Biochemist: How does a small helical protein grip a surface where greasy side chains lie among arginines and acidic groups? It has to cover the former without leaving the charges badly paired.

The target is a Streptomyces ANTAR domain-containing protein: MDRSRSTAPARGEAPASPGGAGPARRIGELRREARRLQEALVSHAVVDQATGVIITLGALRPDEGLEVLRSVSRRTGRALADVARLIVEWPSRDRLPDDVGPALRAALEEAGGG

The starting binder is: SPEDVDEELKRRYIENLPRLSPSELADNLYIFLLFAENGNEEIAEGFERAFAELSEEEQEEVLRRIERKLA

This is the structural model for those sequences.
């Protein structure tokens, strides 16, 4: 029935793809997308990024993270955006400032009780 | 001491990574990149492990959510 001359799929297609779900390939995709996201969100997203870290730290519901961030701001006397920046910079500095870490732990314990 | 609290918070972060949903993994992706780029191998590997332990459908969900954030 089908007498088409050629069924040649395109040549030069992707080299040997890992089985589509290969862990190293998927991690590479994750890292590339993270970089693109970072570049798109840099200065406008610091509170949102800090909130995401806080939600993970405390296993919180999504709406609870900002209140923890506000609690840390109140406990330390630092502006909200400054606290957020310190939390986002935590990976680069390897350590939270001496007042921020304890305030964050206390705020997380307060939220966990609620 | 502040050092003890800091290490406790890092440990809590690592311990909670396996519990993250695809949406939560996507929300933490920026921080994952920063930890990886700044040499915190324990946290970076923990994040990668949490992602790798998801089903293929869930992994695709994480990537799809990231693409939505970029759109």
């Amino acid at each position: 029935m089908d007498r088409s001359r050629s069924t040649a799929p395109a040549r030069g297609e992707a080299p040997a793809s890992p089985g589509g779900a290969g862990p190293a390939r998927r991690i590479g995709e994750l890292r590339r997308e993270a970089r693109r996201l970072q570049e798109a969100l840099v200065s406008h997203a610091v509170v949102d990024q800090a909130t995401g870290v806080i939600i993970t730290l405390g296993a919180l519901r999504p709406d609870e993270g900002l209140e923890v961030l506000r609690s840390v701001s109140r406990r330390t006397g630092r502006a909200l955006a400054d606290v957020a920046r310190l939390i986002v910079e935590w990976p680069s500095r390897d350590r939270l400032p001496d007042d921020v870490g304890p305030a964050l732990r206390a705020a997380l314990e307060e939220a966990g009780g609620g | 001491s502040p050092e003890d609290v800091d290490e406790e918070l890092k440990r809590r972060y690592i311990e909670n990574l396996p519990r993250l949903s695809p949406s939560e993994l996507a929300d933490n992706l920026y921080i994952f990149l920063l930890f990886a780029e700044n040499g915190n191998e324990e946290i970076a590997e923990g994040f990668e492990r949490a992602f790798a332990e998801l089903s293929e459908e869930e992994q695709e969900e994480v990537l799809r959510r990231i693409e939505r954030k970029l759109a």

Structural biologist: Every structure and outcome here is a prediction, with no binding measurements behind it. The residues we change are the binder's, and the partners they touch are the target's. Each candidate is compared with the parent sequence, the best design so far.

Biochemist: Take Ile14 to Val with Leu70 to Phe. Ile14 has no steady partner, while Leu70 rests on Arg36 and Leu37. In the model, does the pair tighten or loosen the complex?

Structural biologist: It tightens the modelled complex, and both changes are kept. Neither new residue holds a steady contact, so the contacts don't explain the gain.

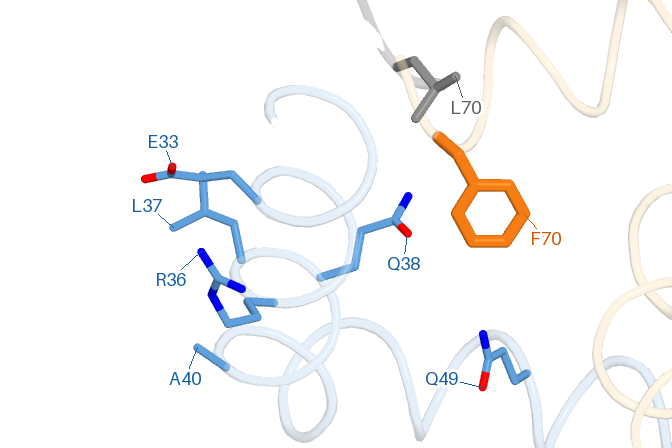
Leu70 to Phe near target Arg36 and Leu37, with the old side chain gray, the new one orange and target residues blue. In every panel, a dashed line is a polar contact in that particular model; the discussion ignores those that don't recur across predictions.

Biochemist: Glu8 forms a salt bridge with Arg105. Is Glu8 to Arg predicted to bind worse than the parent sequence?

Structural biologist: Yes, worse. Two positive groups now sit close together, so repulsion probably replaces attraction.

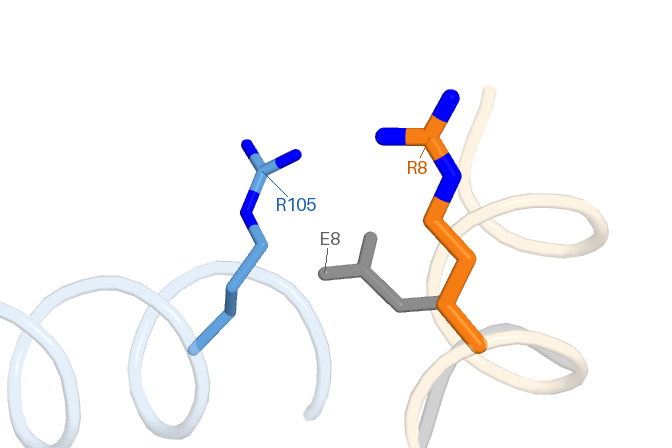
Glu8 to Arg beside target Arg105, with the old binder laid onto the new pose.

Biochemist: Val5 lies against Gly101, Pro102 and Arg105, and Ile31 against Val53 and Val88. Do Val5 to Phe and Ile31 to Leu strengthen predicted binding?

Structural biologist: No, it gets far weaker, and the binder has no reliable placement. A ring may be too bulky for valine's spot, but this candidate can't separate the two changes.

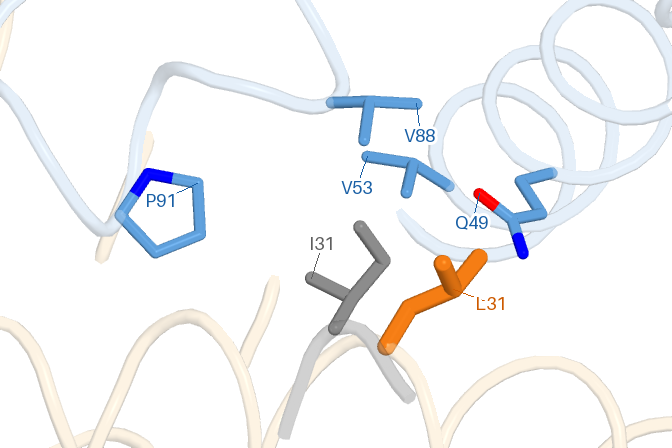
Ile31 to Leu near target Val53 and Val88, with the variant laid onto the earlier design's pose.

Biochemist: Phe32 has no lasting contact in the parent sequence. I claim that Phe32 to Tyr leaves predicted binding about equal. True or false?

Structural biologist: False; it is predicted to bind far better and is carried forward. Tyr32 settles against Leu30 and Arg31, and binder Gln59 gains a hydrogen bond to Arg26. The hydroxyl may suit this partly polar spot, though it shows no hydrogen bond of its own.

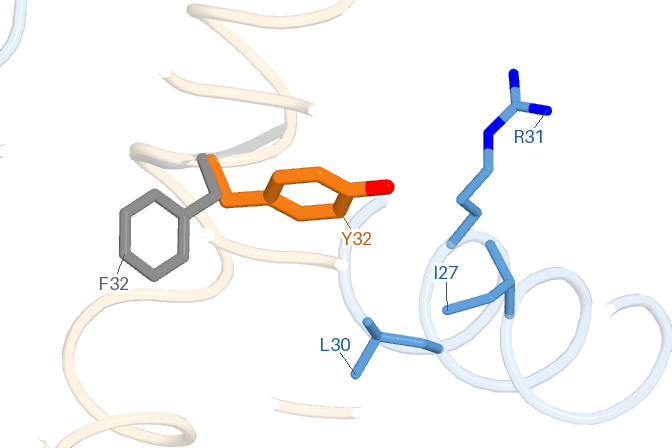
Phe32 to Tyr near target Leu30 and Arg31, with the old binder laid onto the new pose.

Biochemist: Now Ile31 to Leu, Asn40 to Ser and Glu48 to Asp. Ile31 touches Val53 and Val88, Asn40 nothing consistently, and Glu48 touches Ile27. Is this a stronger or weaker binder in the model?

Structural biologist: Stronger in the model, and all three stay. Leu31 meets Gln49 and Val88, Ser40 grazes Pro91, and Asp48 has no steady partner. The pose shifts: binder Tyr13 trades Val53 for Trp90 and Pro91, and binder Lys10 loses its Asp94 salt bridge but bonds to the Arg93 backbone. The new seating may explain the gain, though no single change can claim it.

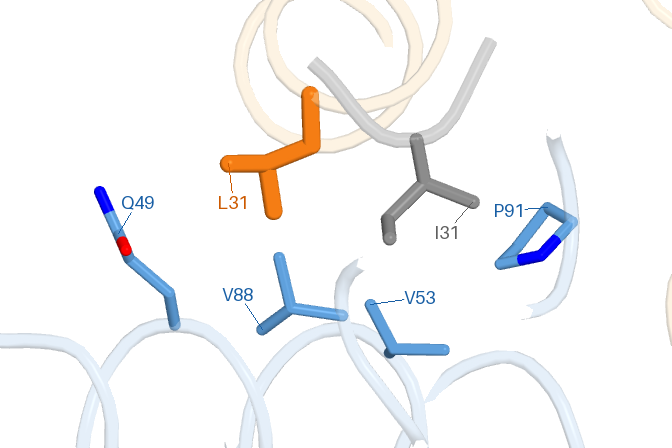
Ile31 to Leu among target Gln49, Val53, Val88 and Pro91.

Biochemist: Asn28 hydrogen-bonds to Thr56, Tyr32 now lies on Pro91 and Ser92, and Phe35 covers Leu41, Val88 and Glu89. What do Asn28 to Tyr, Tyr32 to Phe and Phe35 to Ala do to the modelled complex?

Structural biologist: They loosen it greatly. Tyr28 bonds to the Gly52 backbone instead, Phe32 keeps tyrosine's contacts, and Ala35 only brushes Ser92. Lost packing at 35 is one plausible cost, but the other changes may contribute.

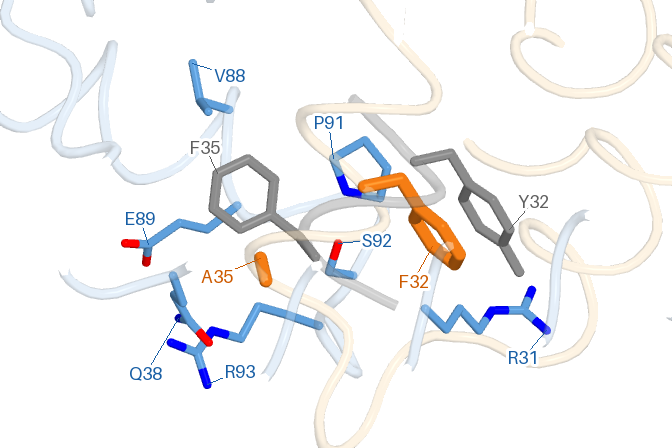
Tyr32 to Phe and Phe35 to Ala near target Val88, Glu89, Pro91 and Ser92.

Biochemist: Consider Lys10 to Glu, Gln59 to Met and Ile66 to Leu. Lys10 rests on Trp90 and bonds to the Arg93 and Asp94 backbone, Gln59 skims Pro23, and Ile66 touches Leu30. Is predicted binding worse?

Structural biologist: Yes, far worse. Met59 sits on Pro23 and Leu66 keeps Leu30, but Glu10 brings negative charge near Asp94, and binder Asp6 loses its hydrogen bond to Trp90. The charge reversal is my suspect, though it isn't isolated.

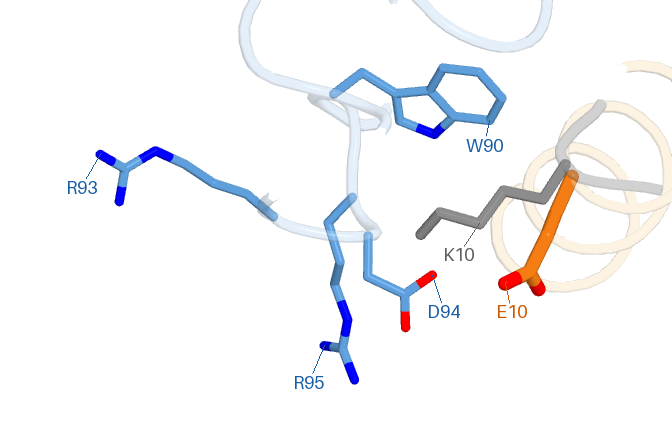
Lys10 to Glu near target Trp90, Arg93 and Asp94.

Biochemist: Glu3 pairs with Arg95, Arg12 grazes Leu57, Gly58, Arg105 and Leu108, and Tyr13 lies across Thr56, Leu57, Trp90 and Pro91. Do Glu3 to Ala, Arg12 to Lys and Tyr13 to Arg strengthen computed binding?

Structural biologist: No, it becomes much weaker. Ala3 cannot form the salt bridge, Lys12 just reaches Leu57, and Arg13 only skims the patch tyrosine covered. Losing an ion pair and putting a charge on a largely nonpolar surface could both hurt.

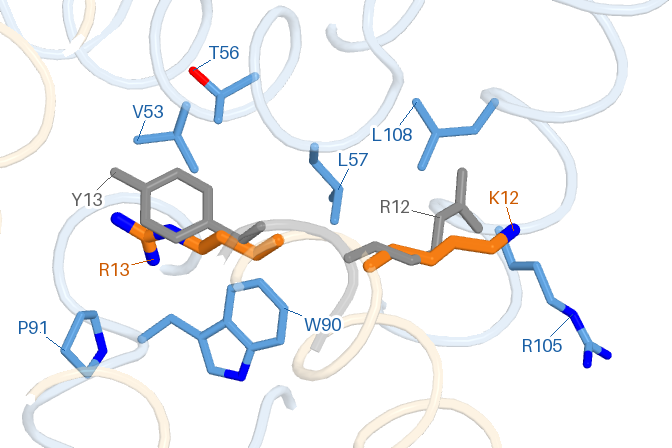
Tyr13 to Arg and Arg12 to Lys near target Thr56, Leu57, Trp90 and Pro91.

Biochemist: Phe35 to Asp alters the residue covering Leu41, Val88 and Glu89. Suppose I say the two are predicted to bind about equally?

Structural biologist: That's false; the candidate is predicted to bind worse. Asp35 gains a salt bridge with Arg93 but leaves the ring's patch, and binder Tyr32 loses its backbone bond to Ser92. The ion pair apparently cannot repay those losses.

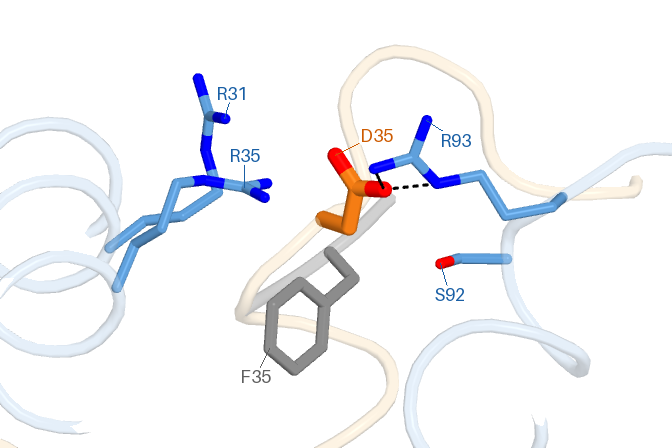
Phe35 to Asp near target Ser92 and Arg93, with the old binder laid onto the new pose.

Biochemist: Try Tyr30 to Phe, Phe35 to Met and Glu67 to Gln. Tyr30 brushes Gln49, Phe35 covers that same patch, and Glu67 pairs with Arg26. Stronger or weaker, by prediction?

Structural biologist: Weaker, by prediction. Phe30 has no steady contact, Met35 keeps Val88 and Glu89 but not Leu41, and Gln67 gives up the salt bridge and only grazes Leu30. Two backbone bonds to Ser92 also go, so several losses may add up.

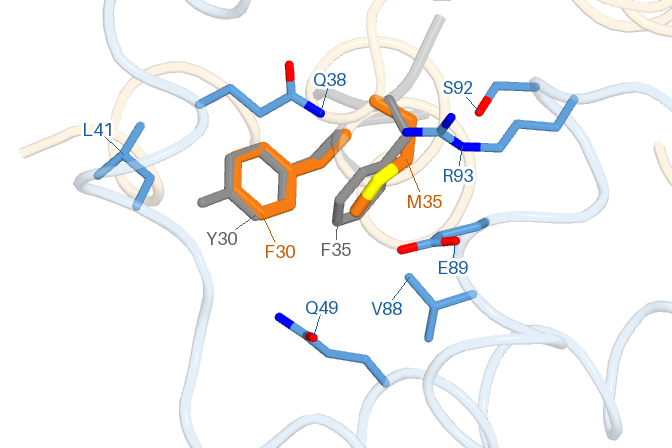
Phe35 to Met and Tyr30 to Phe near target Leu41, Gln49, Val88 and Glu89.

Biochemist: Then Lys10 to Ile, Phe35 to Asn and Glu37 to Thr. Lys10 holds Trp90 and the Arg93–Asp94 backbone, Phe35 holds Leu41, Val88 and Glu89, and Glu37 bonds to Gln38 and pairs with Arg93. Tighter or looser in the model?

Structural biologist: The modelled complex is much looser. Ile10 merely leans on Asp94, Asn35 touches Glu89, and both Asn35 and Thr37 bond to Ser92. Binder Asp6 loses its bonds to Trp90 and Leu96. The new polar contacts seem a poor exchange for those lost.

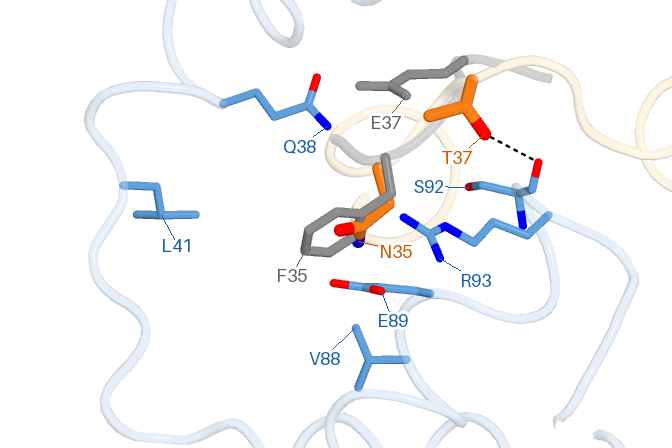
Phe35 to Asn and Glu37 to Thr near target Gln38, Glu89, Ser92 and Arg93.

Biochemist: Ala36, in a loop, lightly touches Arg31 and Ser92. Is Ala36 to Gly expected to bind worse than the parent sequence?

Structural biologist: No, it's expected to bind better, and it is kept. Gly36 only skims Gln38 and Ser92, but binder Glu37 gains a salt bridge with Arg31, and binder Leu63 reaches Pro23. Glycine's backbone freedom may let the loop position its neighbour better.

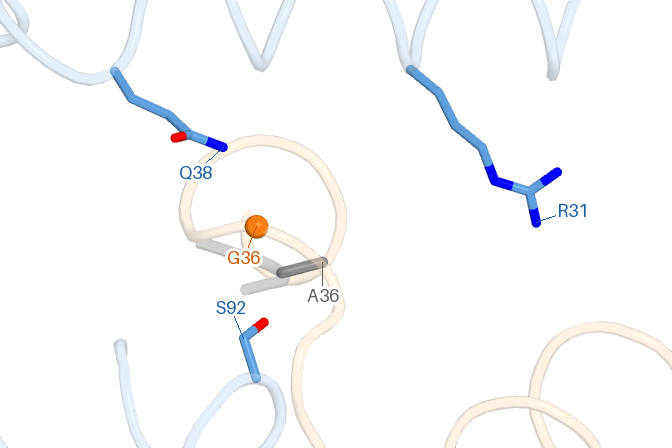
Ala36 to Gly near target Arg31, Gln38 and Ser92.

Biochemist: Tyr32 lies on Pro91 and Ser92, and its backbone bonds to Ser92. Does Tyr32 to Gly strengthen predicted binding?

Structural biologist: No, it weakens it. Gly32 makes only glancing contact with Arg31 and Ser92. Removing the ring sacrifices packing, and glycine may also destabilize the helix.

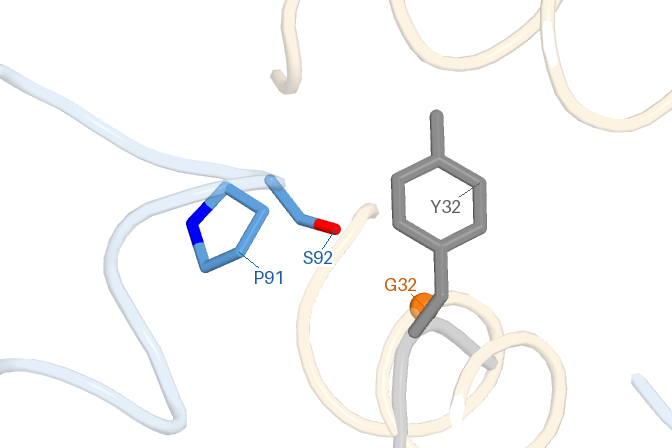
Tyr32 to Gly beside target Pro91 and Ser92.

Biochemist: Gly39 shares a backbone hydrogen bond with Ser92, and Gln59 skims Pro23. True or false: Gly39 to Ala with Gln59 to Asp leaves computed binding about equal?

Structural biologist: False; computed binding is far worse. Ala39 keeps the bond and presses on Ser92, and Asp59 rests on Pro23. However, binder Tyr32 loses Pro91 and binder Glu3 loses Arg95. The added methyl might displace the loop, but Asp59 could also be responsible.

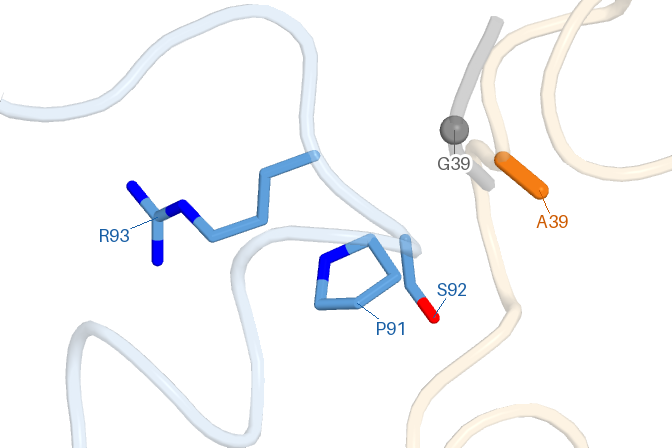
Gly39 to Ala near target Pro91, Ser92 and Arg93.

Biochemist: In the current parent sequence, Phe35 touches Val88 and Glu89. Is Phe35 to Tyr a stronger or weaker binder in the prediction?

Structural biologist: Neither; they're predicted to be about on par, so Phe35 stays. Tyr35 keeps both contacts and adds a backbone bond to Arg93, with no clear benefit. The shared ring probably does the work.

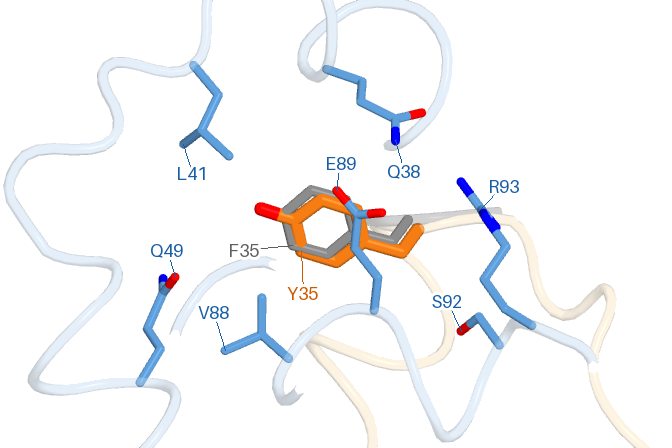
Phe35 to Tyr near target Val88, Glu89 and Arg93.

Biochemist: And Phe35 to His, starting from those same Val88 and Glu89 contacts? Does the modelled complex tighten or loosen?

Structural biologist: Neither; it is essentially unchanged, and Phe35 again stays. His35 keeps both partners, although binder Leu33 loses Leu30. A flat ring seems sufficient here, even a smaller, more polar one.

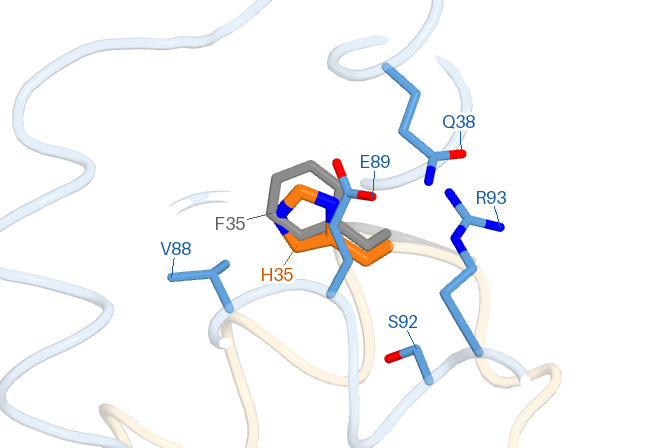
Phe35 to His near target Val88 and Glu89.

Biochemist: Which design comes out best overall?

Structural biologist: The one carrying Val14, Leu31, Tyr32, Gly36, Ser40, Asp48 and Phe70. It is predicted to bind far better than the start, with a confidently modelled interface.

Its sequence is: SPEDVDEELKRRYVENLPRLSPSELADNLYLYLLFGENGSEEIAEGFDRAFAELSEEEQEEVLRRIERKFA

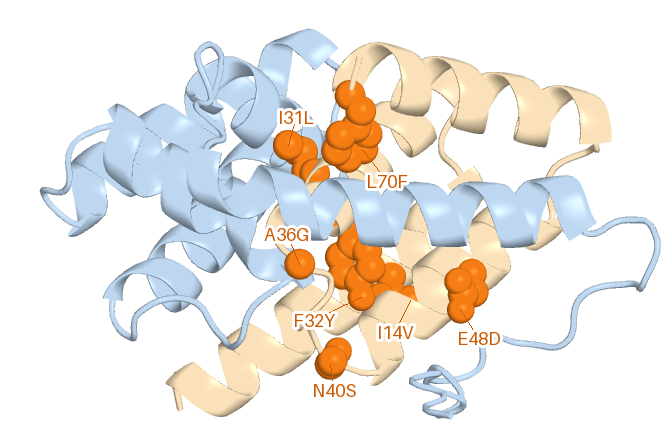
The whole final complex, with the target pale blue, the binder pale orange and side chains that differ from the start as orange spheres.

Biochemist: So what does this target want from a binder?

Structural biologist: The predictions favor a first helix that combines nonpolar packing with matched charges. Binder Val5, Leu9 and Tyr13 cover the surface around target Leu57, Trp90 and Gly101. Binder Glu3 and Glu8 pair with Arg95 and Arg105, while binder Asp6 and Lys10 hydrogen-bond around Trp90 to Leu96.

In the middle of the binder, they favor Leu31 against Val88, tyrosine at 32 against Pro91 and Ser92, and a ring at 35, whether Phe, Tyr or His. Glycine suits 36, with binder Glu37 reaching Arg31 and the loop backbone bonding to Ser92. In the last helix, binder Glu60 and Glu67 pair with Arg26, while binder Leu63, Ile66 and Phe70 cover the target helix from Pro23 to Leu37, though none of these is tested alone.

Single changes argue against arginine at binder position 8, glycine at 32 and aspartate at 35. More tentatively, since they come in combinations, the predictions disfavor bulk at 5 or 39 and replacing Lys10 or Tyr13.